User: The target is a head-tail adaptor protein from unclassified Caudoviricetes, possibly a single domain of it.

Target sequence: MKCCDITASQLRHKIEIQRLQEVADDLGGFSTQWVTLKTKRAKVVPMSGRELIHADKIDATAVSRFVIRFDADIIESDRIVLKGKEYNIRSIINIEEENRFNEIMAERGVAQ

Starting minibinder: SSEADIERFRFLKAELAENERNMAAVKRLFRRTRRLFRRAKRRGDDRKAARLERLLRRYRRRIRSYEQNKKELRDELRDARRRLRR

Here is the predicted structure of the unmutated complex.
């Protein structure tokens, strides 16, 4: 089915993948902060009403599905930032186990 | 070659460029942290040196991942170029 096939041209949105990690300052002190690991191109698809009910969610704009080129480094404790909005990752799927694309389900974060 | 093949080629070039920028940024963090680690070692500050060494290990792992991704992207670009020549 053509509408469900993923092509590179569909990955039009620029996102940041951020990870909470310790950072050293110039004086050797440390702080914990969200650090951008990388930027990626992504397809952004809001979840359907049926998917939201299954996930026990009531706000369709609070949850988004992101599709990116396969990236083994991203973990579920990372977050996504799109146009200044923060999304907490809930799941990362290797689509069909083919190492071509990841599907990431993420929920709007604290500053919502 | 098709429009889809052209778009894939352009996308892969952009992904490679972003991978290189991300890798350069973490390499800068690695070099700065290595200087701080060496200083802590010279001063005998073992606790700070151990913390900095853990950061260096994390940065090395990230750099290795960027290098692997670069290799994969270059392979995909080679394939994409072949498709364009058809």
């Amino acid at each position: 089915m053509k509408c469900c096939d993923i092509t590179a041209s569909q990955l039009r949105h620029k996102i940041e993948i951020q990870r909470l990690q310790e950072v050293a300052d110039d004086l050797g002190g440390f702080s914990t902060q969200w650090v951008t690991l990388k930027t990626k191109r992504a397809k952004v698809v809001p979840m359907s009403g049926r998917e939201l009910i299954h996930a026990d969610k009531i706000d369709a704009t609070a949850v988004s599905r992101f599709v990116i080129r396969f990236d083994a480094d991203i973990i579920e404790s990372d977050r996504i930032v799109l146009k200044g909005k923060e999304y907490n990752i809930r799941s990362i799927i290797n689509i069909e186990e083919e190492n071509r694309f990841n599907e990431i389900m993420a929920e709007r974060g604290v500053a919502q | 070659s098709s429009e889809a093949d052209i778009e894939r080629f352009r996308f892969l070039k952009a992904e490679l460029a972003e991978n290189e920028r991300n890798m350069a940024a973490v390499k800068r963090l690695f070099r700065r942290t290595r200087r701080l680690f060496r200083r802590a070692k010279r001063r005998g500050d073992d606790r700070k040196a151990a913390r900095l060494e853990r950061l260096l290990r994390r940065y090395r792992r990230r750099i290795r991942s960027y290098e692997q991704n670069k290799k994969e992207l270059r392979d995909e670009l080679r394939d994409a170029r072949r498709r364009l020549r058809r």

Reply: Every structure and binding effect described here is a computational prediction, not a measurement.

User: The first trial gives the binder methionine in place of Arg32, alanine in place of Leu55 and histidine in place of Asn69. What happens?

Reply: Computed binding goes down sharply, so the starting design remains the reference. There, binder Arg32 bonds to target Asp26 and the Ala24 backbone, Leu55 rests against target Glu22 and Phe30, and Asn69 hydrogen-bonds to target Arg69. The variant has no reliable pose, and no single mutation can be blamed.

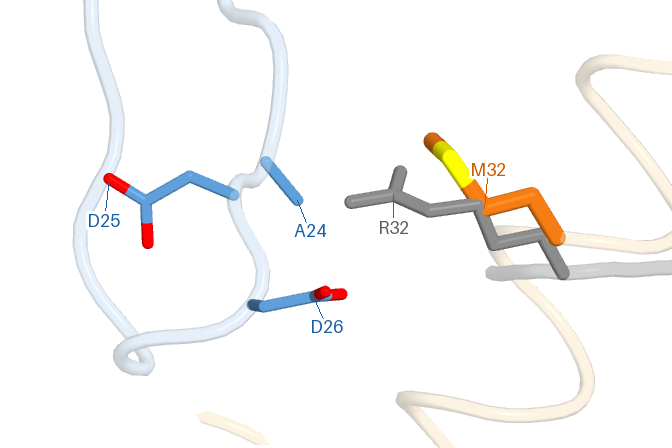
Methionine (orange) in place of Arg32 (gray), with target Ala24, Asp25 and Asp26 in blue. Here and below, any dashes link polar atoms that lie close in one sampled model; some don't hold up in repeat predictions, and the text doesn't count them.

User: What about phenylalanine in place of Leu55?

Reply: The modelled interaction gets much weaker. Leucine fits against target Glu22 and Phe30. A rigid ring may be too bulky there, though the variant's placement is uncertain.

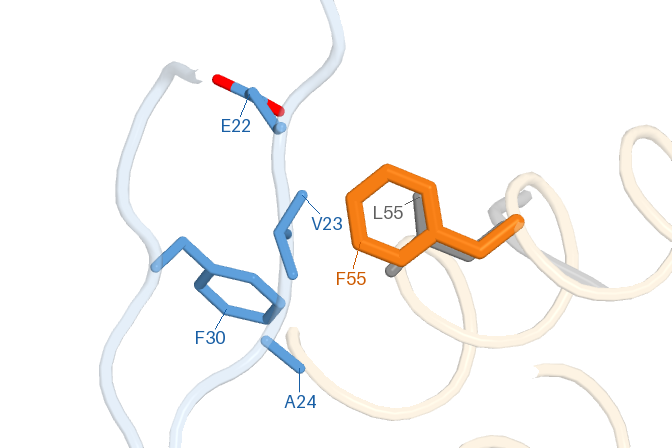
Phenylalanine in place of Leu55, with target Glu22 and Phe30.

User: Lysine in place of Glu7, arginine in place of Glu18 and alanine in place of Leu36?

Reply: This is predicted to destabilize the complex greatly, leaving no dependable pose. Glu7 hydrogen-bonds to target Ser9 and Glu18 pairs with target Lys14, while Leu36 is peripheral. Reversing the charge beside that lysine plausibly causes repulsion.

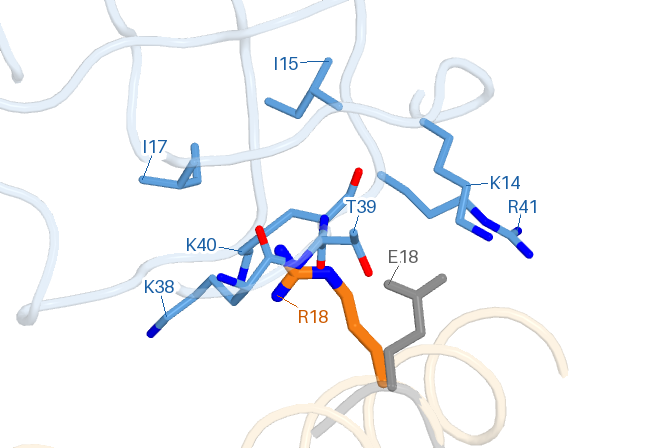
Arginine in place of Glu18, overlaid on the reference pose, with target Lys14, Thr39 and Arg41.

User: Phenylalanine in place of Leu52?

Reply: It is expected to reduce affinity. Leucine lies against target Phe30, and the variant cannot be placed reliably. Aromatic rings can stack, but the geometry here may not allow it.

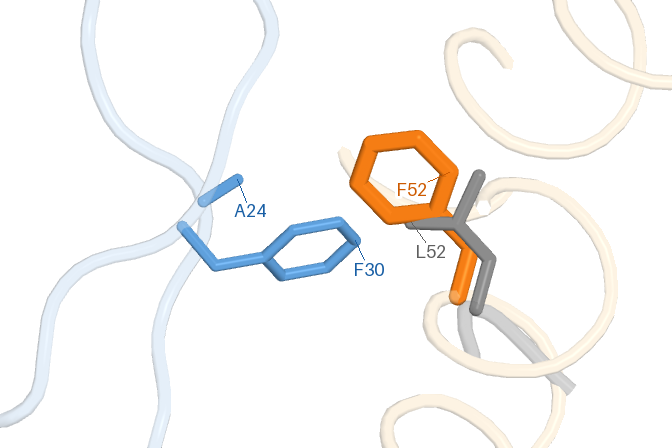
Phenylalanine in place of Leu52, with target Ala24 and Phe30.

User: Aspartate in place of Arg51?

Reply: Computed binding goes down steeply. Arginine forms a salt bridge with target Glu22 and leans on Phe30. The new pose is unresolved, but a short acid would probably repel the first and miss the second.

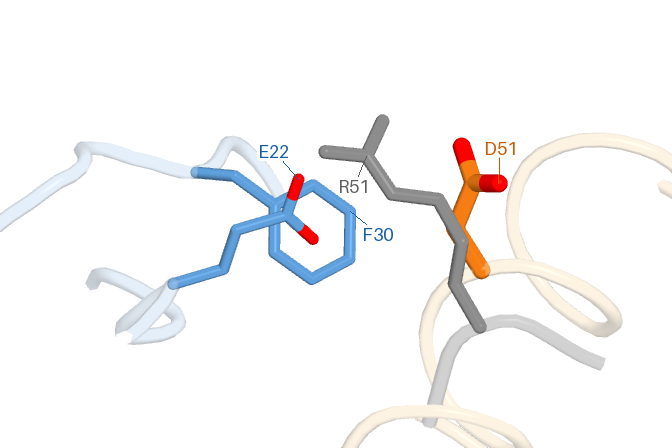
Aspartate in place of Arg51, with target Glu22 and Phe30.

User: Aspartate in place of Glu18?

Reply: The modelled interaction gets much stronger, and this becomes the reference. The salt bridge moves from target Lys14 to Arg41, and contact with target Thr39 persists without the hydrogen bond. Binder Glu15 gains a salt bridge with target Arg69 and binder Arg8 reaches target Ala8, although binder Arg21 nears the target's like-charged Arg41. The shorter acid may seat the helix better on this basic patch.

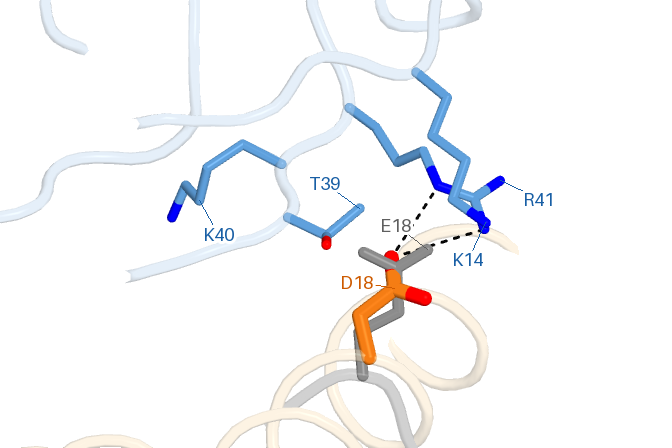
Aspartate in place of Glu18, with target Lys14, Thr39 and Arg41.

User: Aspartate in place of Phe11, tyrosine in place of Arg32 and glutamine in place of Glu72?

Reply: These are expected to reduce affinity substantially, and no trustworthy pose emerges. Phe11 nestles among target Ala8, Leu11, Arg41 and Arg69, whereas Glu72 only grazes the target. Losing that nonpolar packing, or Arg32's bonds to target Ala24 and Asp26, could be responsible.

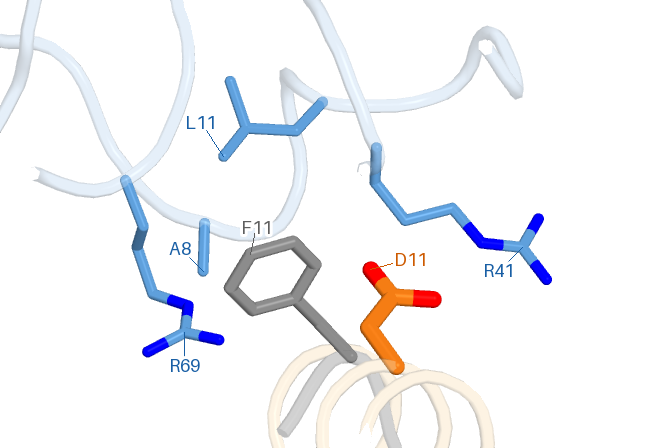
Aspartate in place of Phe11, with target Ala8, Leu11, Arg41 and Arg69.

User: Isoleucine in place of Arg8, leucine in place of Asp18 and tryptophan in place of Arg51?

Reply: Computed binding goes far down, with the pose uncertain. Arg8 touches target Ala8, while Asp18 and Arg51 pair with target Arg41 and Glu22. Uncharged replacements cannot keep those salt bridges, a likely cost.

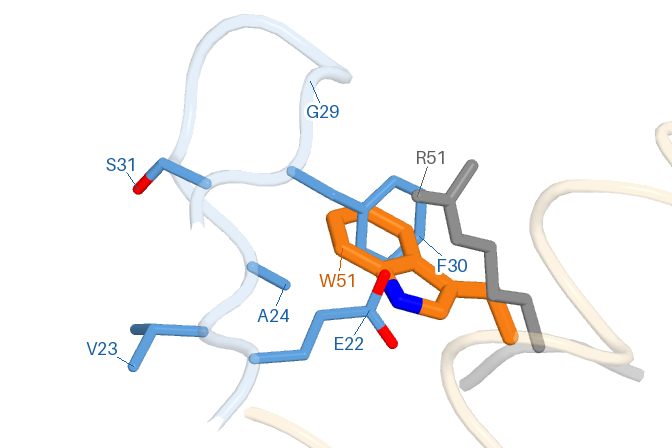
Tryptophan in place of Arg51, overlaid on the reference pose, with target Glu22 and Phe30.

User: Arginine in place of Ala14, methionine in place of Arg21 and methionine in place of Leu55?

Reply: The modelled interaction gets weaker. Met21 removes a positive charge near target Lys14 and Arg41, but Arg14 adds one beside the latter. Met55 keeps target Phe30 while shifting from Glu22 to Val23 and Ala24. Binder Arg32 loses its bonds to target Ala24 and Asp26, perhaps outweighing new contacts from binder Arg58 and Tyr66.

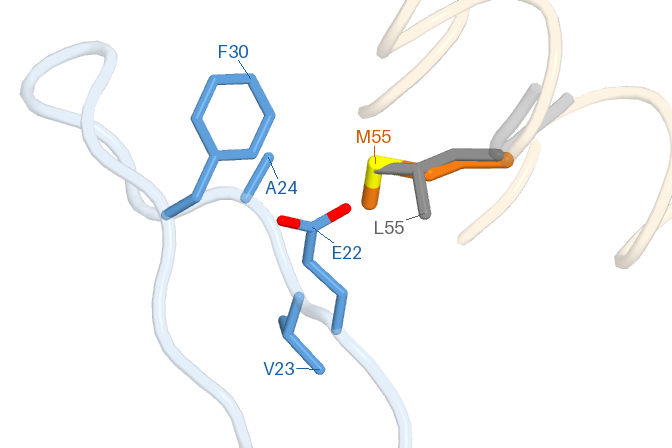
Methionine in place of Leu55, with target Glu22, Val23, Ala24 and Phe30.

User: Methionine in place of Asp18, methionine in place of Leu36 and isoleucine in place of Glu76?

Reply: The set is predicted to destabilize the complex severely. No clear pose shows why, but it removes the acids that pair with target Arg41 and Arg69. Leu36 has little contact to lose.

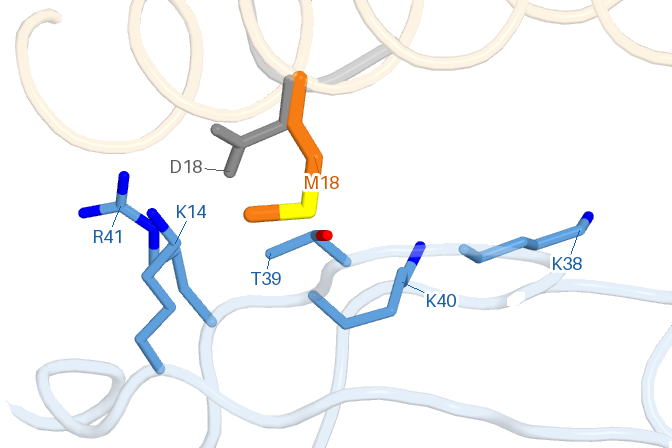
Methionine in place of Asp18, overlaid on the reference pose, with target Thr39 and Arg41.

User: Glutamate in place of Arg62, glutamine in place of Glu72 and tyrosine in place of Leu73?

Reply: Computed binding goes down heavily. Arg62 lies along target Leu37, and Leu73 against target Arg69, which binder Glu72 merely brushes. The charge reversal or the larger ring might disrupt this, but the new arrangement is unclear.

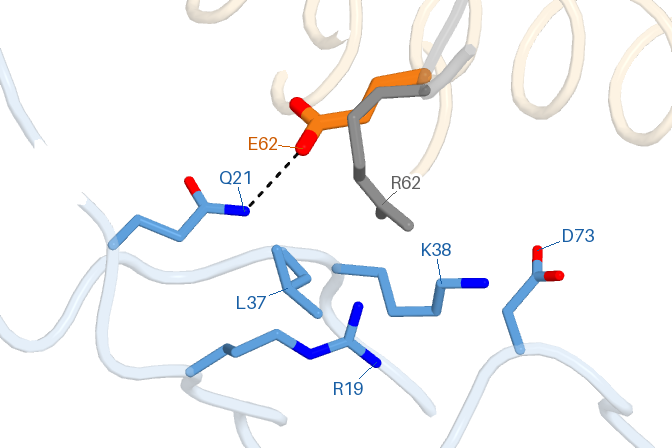
Glutamate in place of Arg62, with target Arg19, Leu37 and Asp73.

User: Arginine in place of Ala14, glutamine in place of Ser65 and alanine in place of Glu72?

Reply: The modelled interaction gets far weaker. Arg14 presses against the target's positive Arg41, Gln65 touches target Asp73 without serine's hydrogen bond, and Ala72 makes no lasting contact. Binder Arg8 also leaves target Ala8. Repulsion and the missing bond may both contribute.

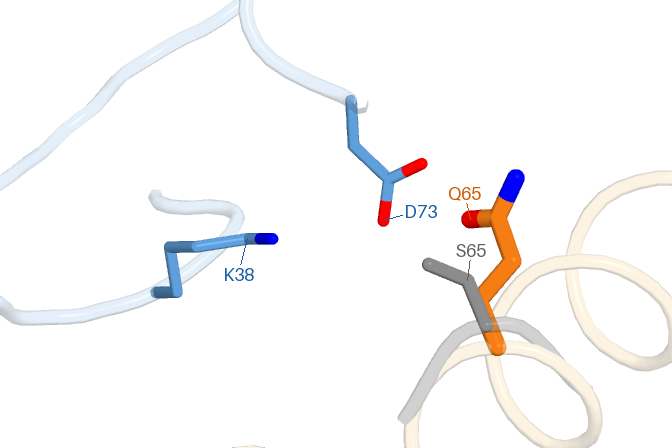
Glutamine in place of Ser65, with target Lys38 and Asp73.

User: Glutamine in place of Asn22, valine in place of Arg51 and lysine in place of Arg58?

Reply: Together they are expected to reduce affinity greatly, and the binder docks differently. Position 22 moves from target Lys38 to Asp71, Ala72 and Asp73, and position 58 leaves target Gln21. Val51 holds neither Glu22 nor Phe30 of the target, which suggests a lost anchor.

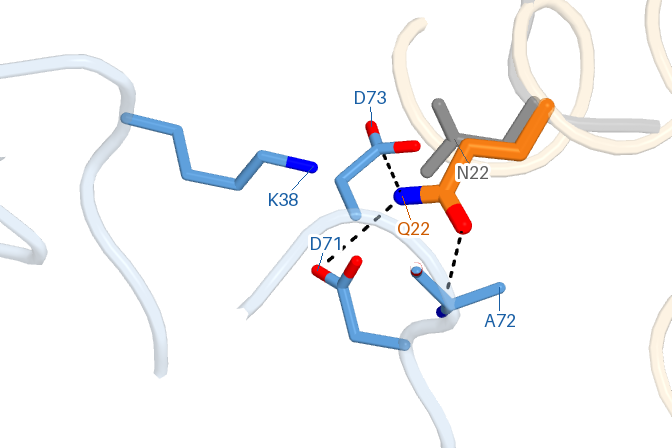
Glutamine in place of Asn22, with the old binder overlaid on the new pose, beside target Lys38, Asp71 and Asp73.

User: Leucine in place of Phe11, aspartate in place of Ala14 and lysine in place of Arg58?

Reply: Computed binding goes up, and all three mutations join the reference. Binder Leu11 keeps the ring's partners except target Leu11, Asp14 only skims target Arg41, and Lys58 lets go of target Gln21. Binder Leu12 and Glu15 now lean on target Arg69, and binder Asp18 bonds to the target's Thr39 backbone, while binder Arg8 and Glu15 release target Ala8 and Arg41, respectively. The helix may settle better, but no mutation can be credited individually.

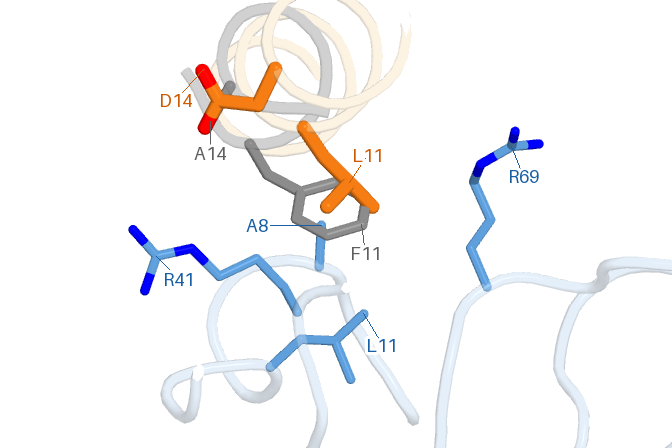
Leucine in place of Phe11 and aspartate in place of Ala14, with target Ala8, Leu11, Arg41 and Arg69.

User: Phenylalanine in place of Asp18, histidine in place of Arg62 and arginine in place of Gln68?

Reply: This is predicted to destabilize the complex greatly, with no credible pose. Phenylalanine's side chain cannot hydrogen-bond to target Thr39, and histidine probably forfeits the salt bridge Arg62 now makes with target Asp73. Gln68 has no consistent partner.

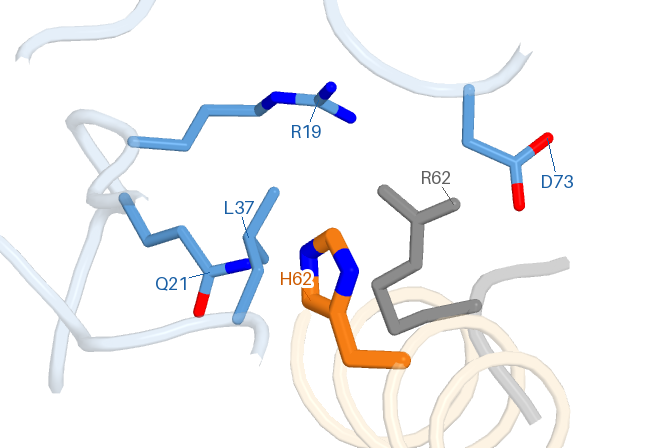
Histidine in place of Arg62, with target Leu37 and Asp73.

User: Aspartate in place of Asn22?

Reply: The modelled interaction gets much weaker. A hydrogen bond to the target's Leu37 backbone gives way to bonds with Thr39 and contact with Lys38. Meanwhile, binder Leu12 and Glu15 lose their packing against target Arg69, and Glu15 its salt bridge with target Lys40. The local gain seems to come at the expense of contacts further along the helix.

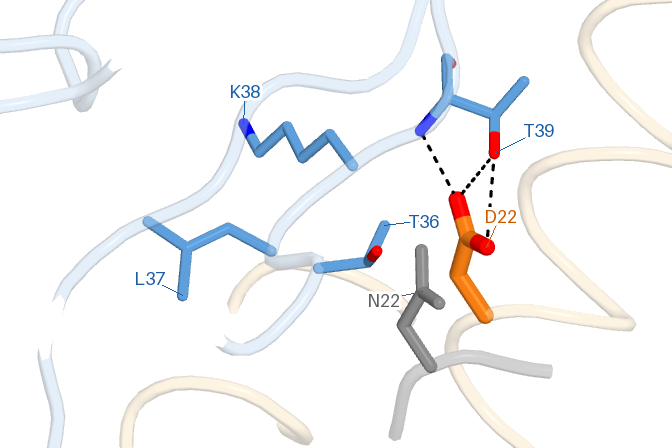
Aspartate in place of Asn22, with target Leu37, Lys38 and Thr39.

User: Phenylalanine in place of Asp18, histidine in place of Arg62 and aspartate in place of Glu76?

Reply: Computed binding goes down sharply, and the placement is doubtful. The bonds to target Thr39 and Asp73 are again at risk, and the shorter Asp76 may not reach target Arg69 as glutamate does.

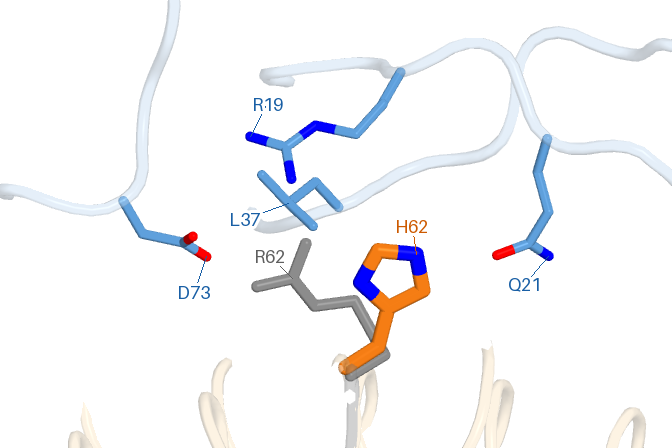
Histidine in place of Arg62, overlaid on the reference pose, with target Leu37 and Asp73.

User: Phenylalanine in place of Asp18, isoleucine in place of Leu55 and isoleucine in place of Leu77?

Reply: The combination is expected to reduce affinity by a large margin. Phe18 spreads over target Lys14, Thr39, Lys40 and Arg41 without aspartate's hydrogen bonds, and binder Asn22 loses its bond to target Leu37. Ile55 keeps leucine's partners, and position 77 stays off the interface. Extra packing apparently cannot replace those polar bonds.

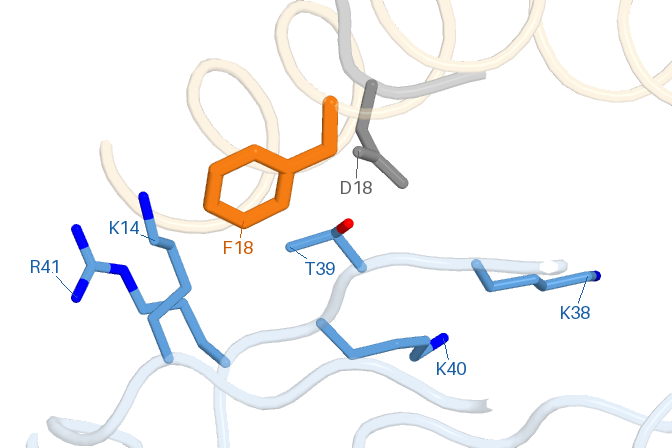
Phenylalanine in place of Asp18, with target Lys14, Thr39, Lys40 and Arg41.

User: Alanine in place of Asp18, arginine in place of Ala24 and glutamate in place of Leu29?

Reply: The modelled interaction gets far weaker. Ala18 still touches target Thr39 but loses the hydrogen bonds, and binder Tyr59 detaches from target Gln21 and Glu22. Either loss could matter. Binder positions 24 and 29 make little or no contact before or after.

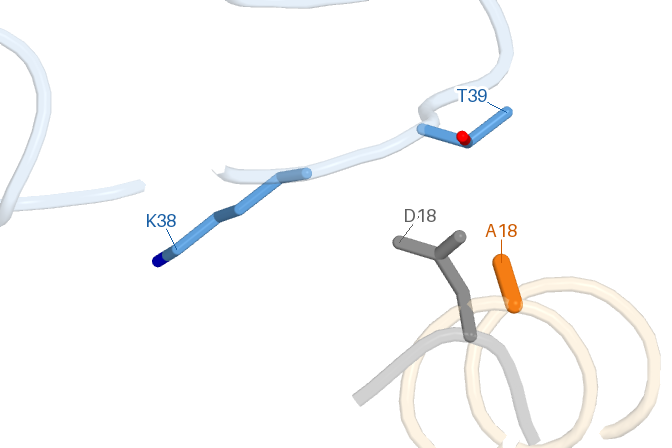
Alanine in place of Asp18, with target Lys38 and Thr39.

User: Which design comes out best, and what does this target want?

Reply: The best carries Leu11, Asp14, Asp18 and Lys58. Its interface is confidently modelled, and its computed binding is far stronger than the starting design's.

Final sequence: SSEADIERFRLLKDELADNERNMAAVKRLFRRTRRLFRRAKRRGDDRKAARLERLLRKYRRRIRSYEQNKKELRDELRDARRRLRR

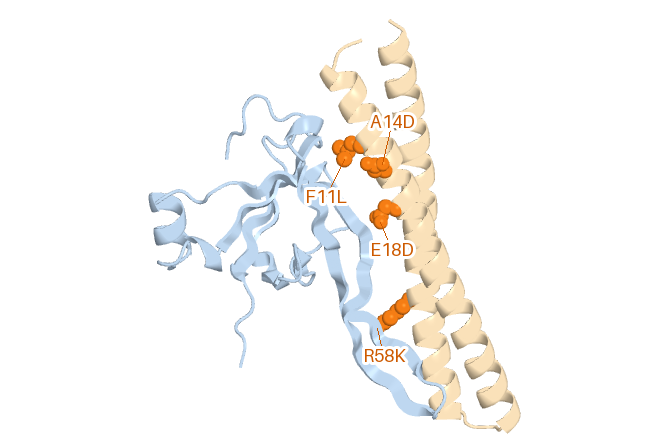
The final complex, with the target pale blue, the binder pale orange and the mutated side chains as orange spheres.

On the binder's first helix, the predictions favor a short acid at 18 that bonds to target Thr39, the only improvement traced to a single mutation. They also favor a nonpolar side chain at 11 against target Ala8, Arg41 and Arg69, and neutral asparagine at 22 for the target's Leu37 backbone. Binder Glu15, never varied, pairs with target Lys40 and Arg69, and binder Arg32 with target Asp26.

On the second helix, they favor leucines at 52 and 55 against target Phe30, arginines at 51 and 62 for target Glu22 and Asp73, and glutamate at 76 for target Arg69.

Single mutations argue against phenylalanine at 52 or 55 and aspartate at 22 or 51. Less certainly, because the mutations come in groups, the predictions also disfavor arginine at 14, nonpolar or positive side chains at 18, and giving up Arg32 or Arg62.